Designing a nanobody against an Spx/MgsR family protein

The target is an RNA polymerase-binding regulatory protein of the Spx/MgsR family, from Alicyclobacillaceae. Its site for this binder spans helices and loops and is rich in arginine.

The target sequence is: MVLYGYRRCSTCRNALKTLQDSGAQVEFHDIVDMPPSEEMIRTWMDKSGRPIEDFVNTRGTVYRERDLKNAKFTEDEWVRELSQDGKLLKRPILVTDKEVFVGYHEGAYRRIALGAGA

The starting binder, a 125-residue nanobody, is: EVQLVESGGGLVQPGGSLTLSCAASGFSFEFDAMAWYRQAPGKKRELVAGIDSEGSTKYMDSVKGRFTISRDNAKNSVYLQMNSLRAEDTAVYYCATDLENADELEDLTPDLDLWGQGTLVTVSS

Backbone model:
């Protein structure tokens, strides 16, 4: 499984620890250093069933300073923006063979880790 | 459990000094920017001071030269030294951060996701 996040983000660090403490073999991918491709983001949308809006970090500095609440981007434009600036991407995102989970929820992460580690 | 707990508030005379403390638990704030906010009755919360993980600071104009923010990562704590206190400094003081989005001083906005319960500072003659 791969945990997509930001190494300096406390929630991402807690999420990684929860997975490791639950016995999962997890790769950490830093989305600020290496933003995901447009194709990867579309794969996440398909596997999660979530619209692009659910992947946008509306609480971060980039969103605020670029005044993106007033942006009229299409889905394709949002996918491109998220692939160019990982600080715009919600974090963490947990990706397994079976599912994509957006955000961190301790109980959900323990369930996913135990199902993967069996 | 993730929480912030403030302490050190109280009653003080104008010109006096007070040190506020904030202890974090349930997470390490090694990389987090941390802030002190205050809210006086009938006023909006305002950023008093912020400090990032590298020790860079910012202050609201009215407290510059009187207040000092500091951090002790080994104790998972943040402090606000308040000197030359004025009646206008009377407020509830809150320690705050954002567990997902506060790694730079610019990330310290009024809608952060983790707040302490607050500690009351009263400056009265």
């Amino acid at each position: 499984m791969v945990l997509y996040g930001y190494r300096r983000c406390s929630t991402c660090r807690n999420a990684l620890k929860t997975l490791q403490d639950s016995g999962a073999q997890v790769e950490f991918h830093d989305i600020v250093d290496m933003p995901p491709s447009e194709e990867m983001i579309r794969t996440w949308m398909d596997k999660s069933g979530r619209p692009i809006e659910d992947f946008v970090n509306t609480r971060g500095t980039v969103y605020r300073e670029r005044d993106l609440k007033n942006a009229k981007f299409t889905e394709d434009e949002w996918v491109r923006e998220l692939s160019q600036d990982g600080k715009l991407l919600k974090r963490p995102i947990l990706v397994t063979d079976k599912e994509v989970f957006v955000g961190y929820h301790e109980g959900a992460y323990r369930r996913i880790a135990l199902g993967a580690g069996a | 459990e993730v929480q912030l707990v403030e302490s050190g508030g109280g009653l003080v005379q104008p010109g006096g000094s007070l040190t506020l403390s904030c202890a974090a638990s349930g997470f390490s704030f090694e990389f987090d920017a941390m802030a002190w906010y205050r809210q006086a009755p009938g006023k909006k919360r305002e950023l008093v001071a912020g400090i990032d993980s590298e020790g860079s600071t910012k202050y609201m104009d009215s407290v510059k030269g009187r207040f000092t923010i500091s951090r002790d990562n080994a104790k998972n704590s943040v402090y606000l030294q308040m000197n030359s206190l004025r009646a206008e400094d009377t407020a509830v003081y809150y320690c705050a951060t954002d567990l997902e989005n506060a790694d730079e001083l610019e990330d310290l906005t009024p809608d952060l996701d983790l707040w302490g319960q607050g500690t009351l500072v009263t400056v009265s003659s």

Numbering runs sequentially along each chain, not by an antibody scheme. Every structure, gain and loss here is computed, not measured. Each trial changes the running best binder, initially the starting design.

Binder Glu30 in CDR1 grazes target Arg13, and Thr109 in CDR3 rests against target Arg64. Does the E30G+T109G variant lose affinity? Yes, a large loss is predicted. No reliable bound structure emerges, perhaps because two glycines loosen the loops.

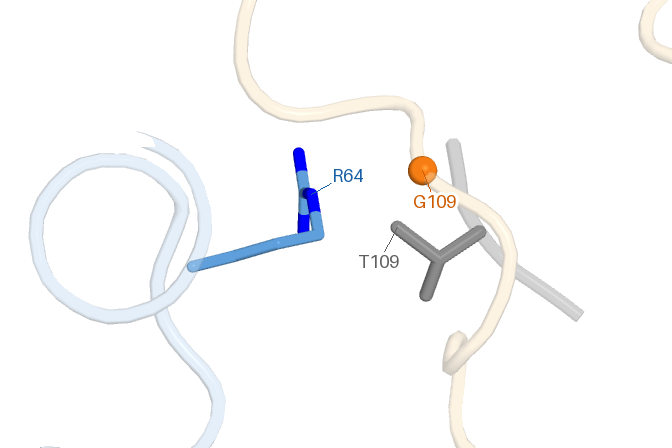
T109G beside target Arg64, with the old side chain gray, the new orange and the target blue in all close-ups. In every panel, a dashed line is a polar contact in that particular model; the description keeps to bonds found in a majority of the models.

In CDR3, Glu100 lies against target Cys9 and Thr11 and hydrogen-bonds through its backbone to target Arg91, while Asp113 brushes target Arg59. Should we worry that E100Y+D113Q might wreck binding? Yes, binding is predicted to worsen sharply. The complex becomes uncertain, and removing two negative charges near arginines may be why.

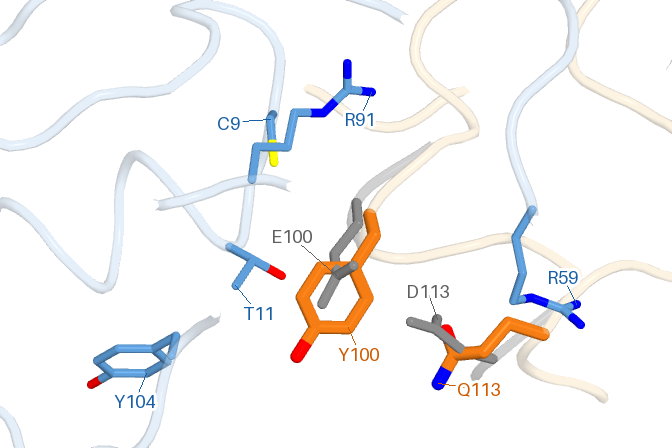
E100Y+D113Q with target Cys9, Thr11, Arg59, Arg91 and Tyr104.

The backbone of Asp111 in CDR3 hydrogen-bonds to target Arg59. Is binding better after D111R, or not? It is predicted to be worse. The binder cannot be placed confidently, plausibly because the new arginine repels the target's.

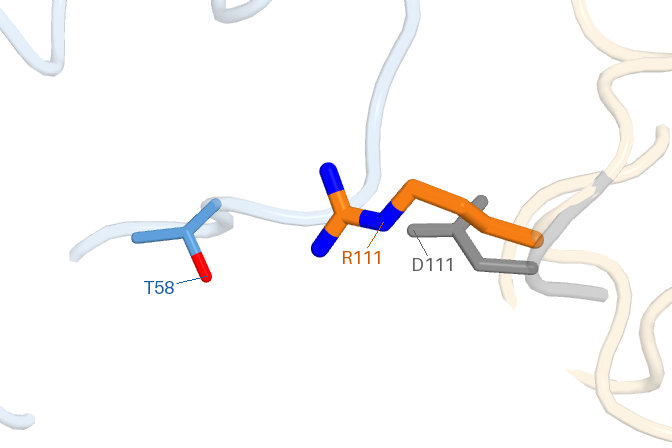
D111R beside target Thr58.

In CDR1, Phe27 skims target Ser10 and Asn14, and Asp32 hydrogen-bonds to that serine. Asp107 in CDR3 hydrogen-bonds to target Thr61. Would one expect F27D+D32G+D107Y to bind less well than the running best? Yes, much weaker binding is anticipated. No dependable complex results. Losing two hydrogen-bonding aspartates could matter, but no single change can be blamed.

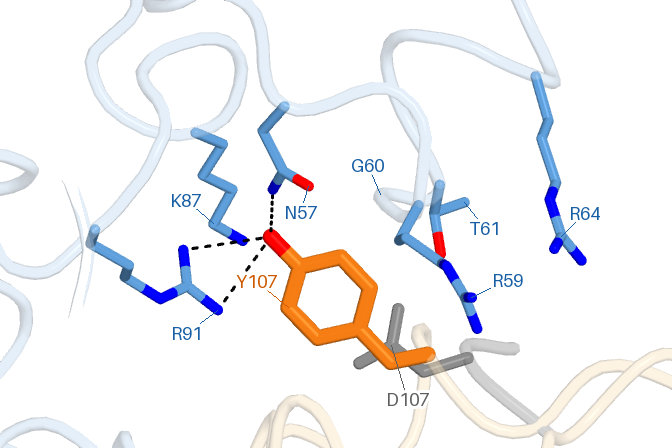
D107Y amid target residues including Thr61, Arg64 and Lys87.

Leu112 in CDR3 only just reaches target Arg59. Does L112E leave binding unchanged? No, predicted binding falls steeply, with no clear bound arrangement. So slight a contact does not explain this, though the leucine may support the loop's own shape.

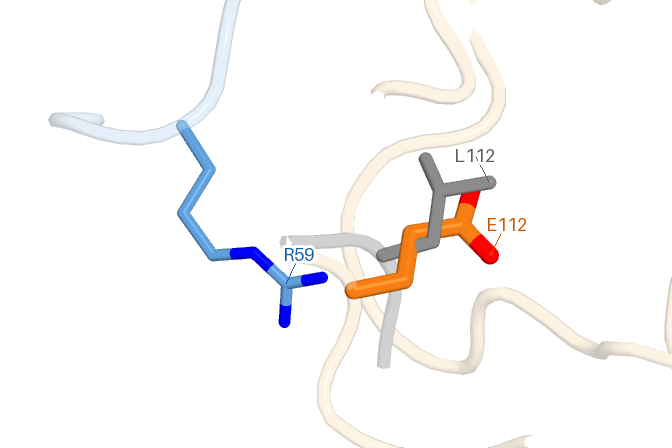
L112E beside target Arg59.

The starting design remains the running best. Its Ser28 in CDR1 grazes target Ser10 and Arg13. In CDR3, Leu99 leans on target Ser10 and hydrogen-bonds, backbone to backbone, with Ser10 and Thr11, while Pro110 has no lasting target contact. Does S28T+L99P+P110A lose affinity? No, it gains predicted affinity and becomes the running best.

Binder Pro99 keeps the backbone bonds, and the backbone of Thr28 now bonds to target Ser10 and Arg13. Among other shifts, target Arg91 gains a salt bridge to binder Asp103 and loses its hydrogen bond to binder Asn101. Proline may hold the loop in a suitable shape, although the three changes cannot be separated.

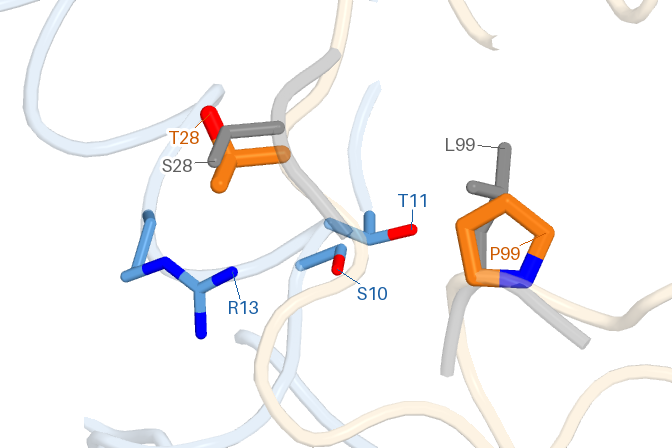
S28T+L99P with target Ser10, Thr11 and Arg13.

Asp32 in CDR1 still hydrogen-bonds to target Ser10. Is there reason to fear that D32S spoils binding? Yes, binding is predicted to suffer badly, and the binder has no convincing placement. Serine can hydrogen-bond too, but may lack the reach or charge that suits this spot.

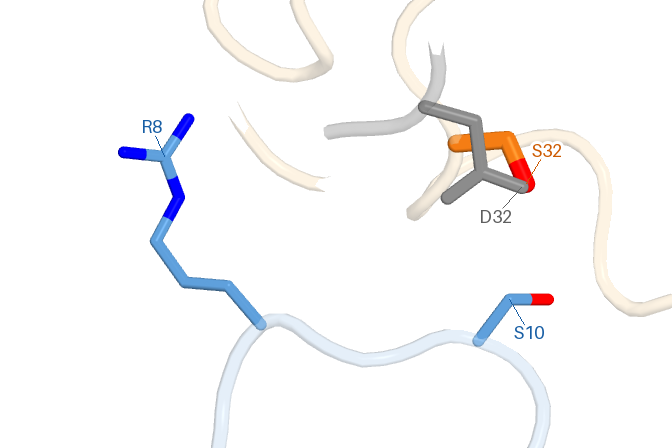
D32S with target Arg8 and Ser10.

Pro99 in CDR3 pairs its backbone with that of target Ser10 and Thr11. Is binding better after P99F, or not? It is computed to be far worse. No trustworthy structure results, and a bulky aromatic ring may crowd this close approach to the target helix.

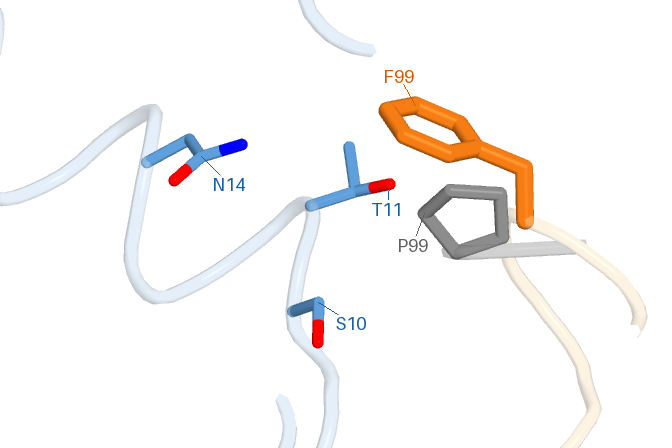
P99F with target Ser10, Thr11 and Asn14.

The backbone of Gly26 in CDR1 hydrogen-bonds to target Asn14. In CDR3, Asp103 forms a salt bridge with target Arg91, and Asp107 forms one with target Arg64 while hydrogen-bonding to target Thr61. Would one anticipate weaker binding from G26N+D103M+D107T? Yes, far weaker binding is expected. The interface is unresolved, possibly because neither salt bridge can survive.

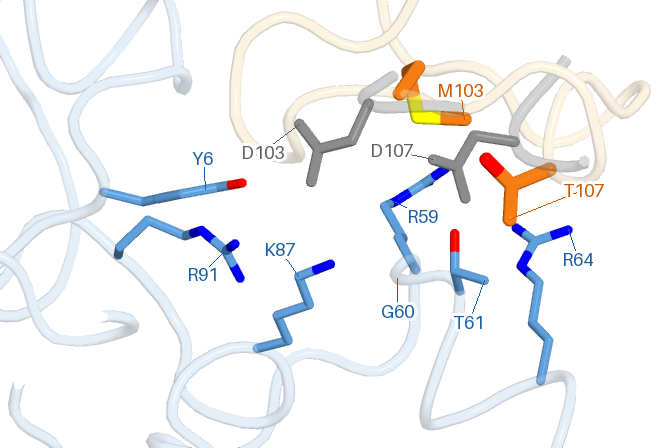
D103M+D107T amid target residues including Thr61, Arg64 and Arg91.

Thr109 in CDR3 sits against target Arg64. Does T109Y leave binding unchanged? No, predicted binding goes up, and the change is carried forward.

The tyrosine hardly meets that arginine, so its own contact does not explain the gain. The loop may settle differently: binder Asp103 gains hydrogen bonds to target Tyr6 and Arg8, and binder Glu100 shifts its packing from target Thr11 to Arg91. Binder Thr28 meanwhile loses its backbone bonds to the target.

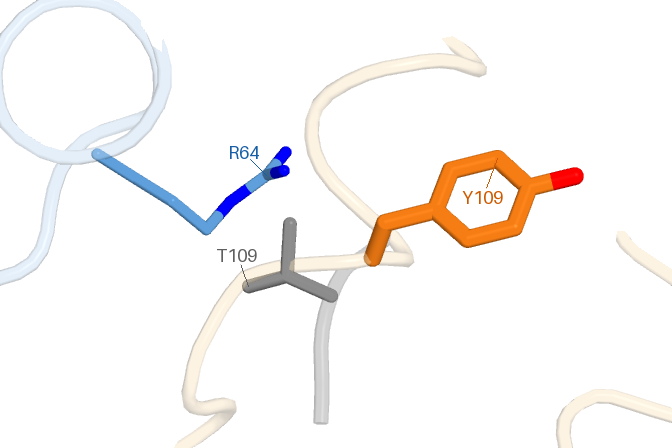
T109Y beside target Arg64, with the old binder laid onto the new pose.

Phe31 in CDR1 rests on target Arg8. In CDR3, Glu100 contacts target Thr11 and Arg91, and Asp103 hydrogen-bonds to target Tyr6 and pairs its charge with target Arg8. Does F31H+E100R+D103K lose affinity? Yes, predicted affinity drops greatly, leaving no credible complex. Turning two acids into bases probably sets up repulsion with the arginines.

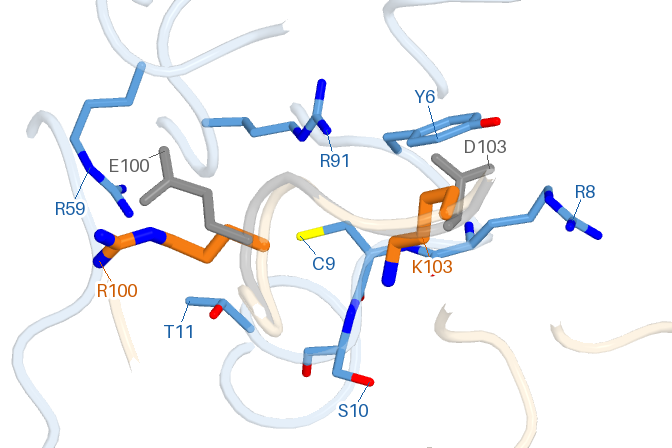
E100R+D103K laid onto the earlier design's pose, near target residues including Tyr6, Arg8 and Arg91.

Phe29 in CDR1 makes no consistent target contact, while Asp113 in CDR3 now lies against target Arg59 and forms a salt bridge with it. Should we worry about F29I+D113N? No, it is predicted to enhance binding, and it becomes the running best.

Binder Asn113 keeps the packing without the salt bridge, so that charge appears dispensable here. Ile29 still has no steady partner, but neighbouring Thr28 regains its backbone bond to target Ser10. CDR1 may be better seated, though neither change is tested alone.

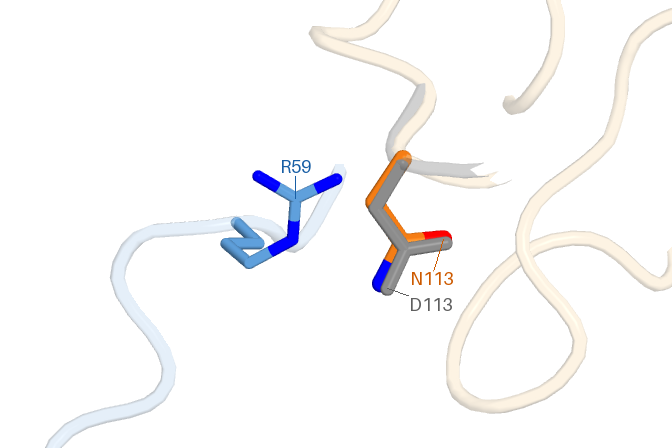
D113N beside target Arg59.

In CDR1, Asp32 and the backbone of Thr28 hydrogen-bond to target Ser10, while Tyr109 in CDR3 brushes target Arg64. Is binding better after T28S+D32A+Y109T, or not? It is modelled as worse.

Binder Thr109 settles back against the arginine, but Ser28 and Ala32 scarcely reach the serine. Binder Phe27 also loses its packing there, and Glu30 loses a salt bridge to target Arg13. A looser CDR1 and the reversal of a favorable change may both contribute.

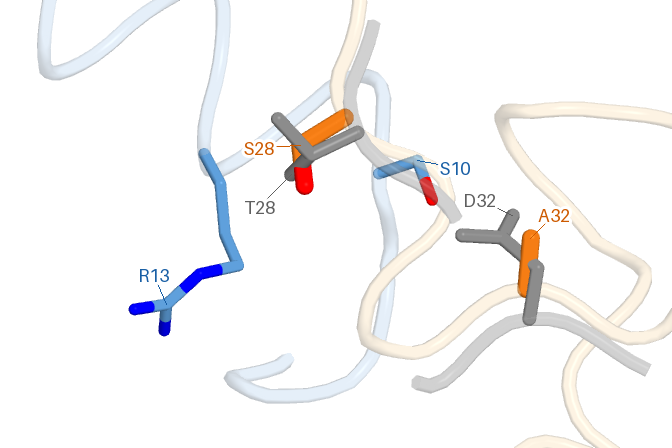
T28S+D32A with target Ser10 and Arg13.

Pro99 in CDR3 retains its backbone bonds with target Ser10 and Thr11. Would one expect P99N to bind less well than the running best? Yes, much weaker binding is anticipated.

Asparagine keeps those bonds and adds others to target Thr11. Target Arg59 gains a salt bridge to binder Glu100 but loses its bond to the backbone of binder Asp111. The contacts hardly explain so large a loss. Given the results with leucine and phenylalanine, the position may prefer a nonpolar, non-aromatic side chain.

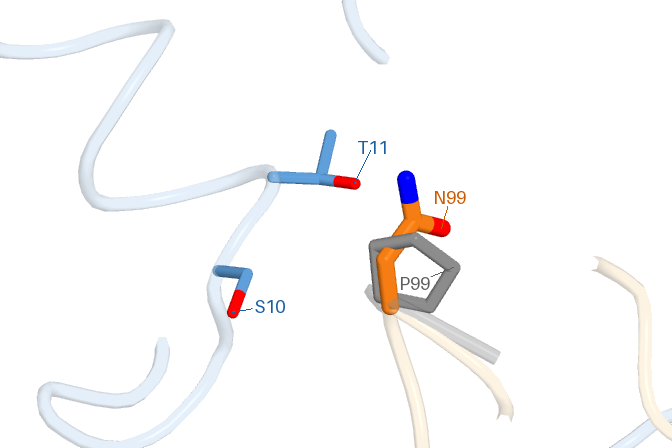
P99N with target Ser10 and Thr11.

Phe31 in CDR1 lies against target Arg8 and Arg13. Does F31S leave binding unchanged? No, predicted binding goes down a long way. Serine still touches target Arg8 and hydrogen-bonds to its backbone and to target Arg13. These bonds apparently cannot replace the broad surface that an aromatic ring offers arginines.

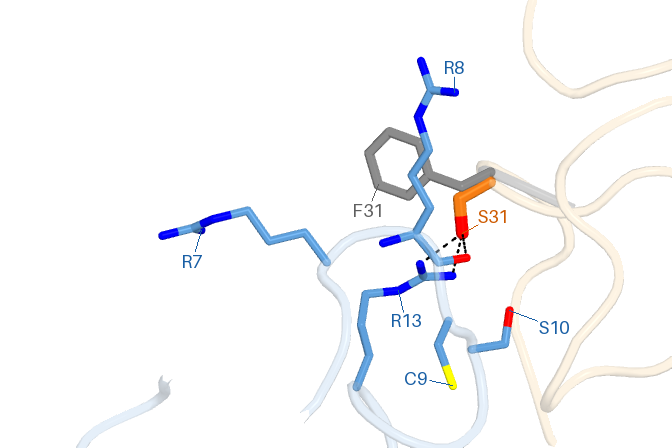
F31S amid target residues including Arg8 and Arg13.

Phe27 in CDR1 rests on target Ser10. In CDR3, Asn101 hydrogen-bonds to target Asn57 and Arg91, and Asp103 holds target Tyr6 and Arg8. Does F27N+N101S+D103E lose affinity? Yes, a heavy loss is predicted, with no reliable bound structure. Charge is preserved, so altered side-chain lengths or the missing ring may be responsible.

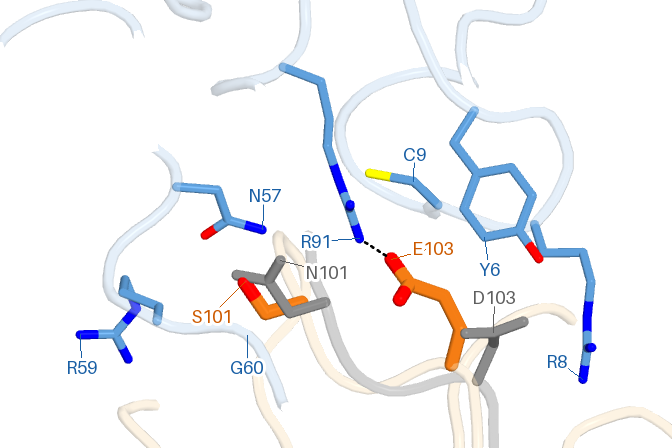
N101S+D103E amid target residues including Tyr6, Arg8, Asn57 and Arg91.

The best design overall carries S28T+F29I+L99P+T109Y+P110A+D113N. It is predicted to bind far better than the start, with a confidently modelled interface.

Its sequence is: EVQLVESGGGLVQPGGSLTLSCAASGFTIEFDAMAWYRQAPGKKRELVAGIDSEGSTKYMDSVKGRFTISRDNAKNSVYLQMNSLRAEDTAVYYCATDPENADELEDLYADLNLWGQGTLVTVSS

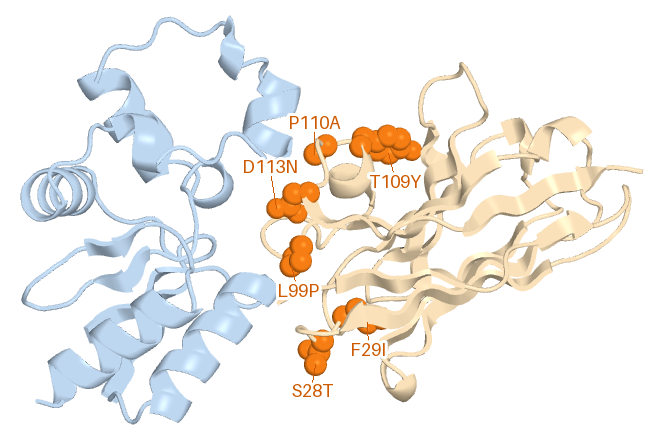
The final complex, with the target pale blue, the binder pale orange and side chains that differ from the start as orange spheres.

Against this target, the predictions favor an acidic CDR3. Binder Asp98 and Asp111 pair with target Arg59, Asp103 with target Arg8, and Glu104 with target Lys87. Polar side chains add hydrogen bonds, from Asn101 to target Asn57 and Arg91 and from Asp107 to target Thr61. Proline suits binder position 99, whose backbone meets target Ser10 and Thr11, and tyrosine is preferred to threonine at 109 despite little direct contact. In CDR1, the predictions favor aromatic Phe31 against target Arg8 and Arg13, and Asp32 beside target Ser10.

They disfavor replacing CDR3 acids with bases, placing serine at binder position 31 or 32, and placing phenylalanine or asparagine at 99. Extra negative charge is not automatically helpful either: the predictions prefer leucine to glutamate at 112 and accept neutral asparagine at 113.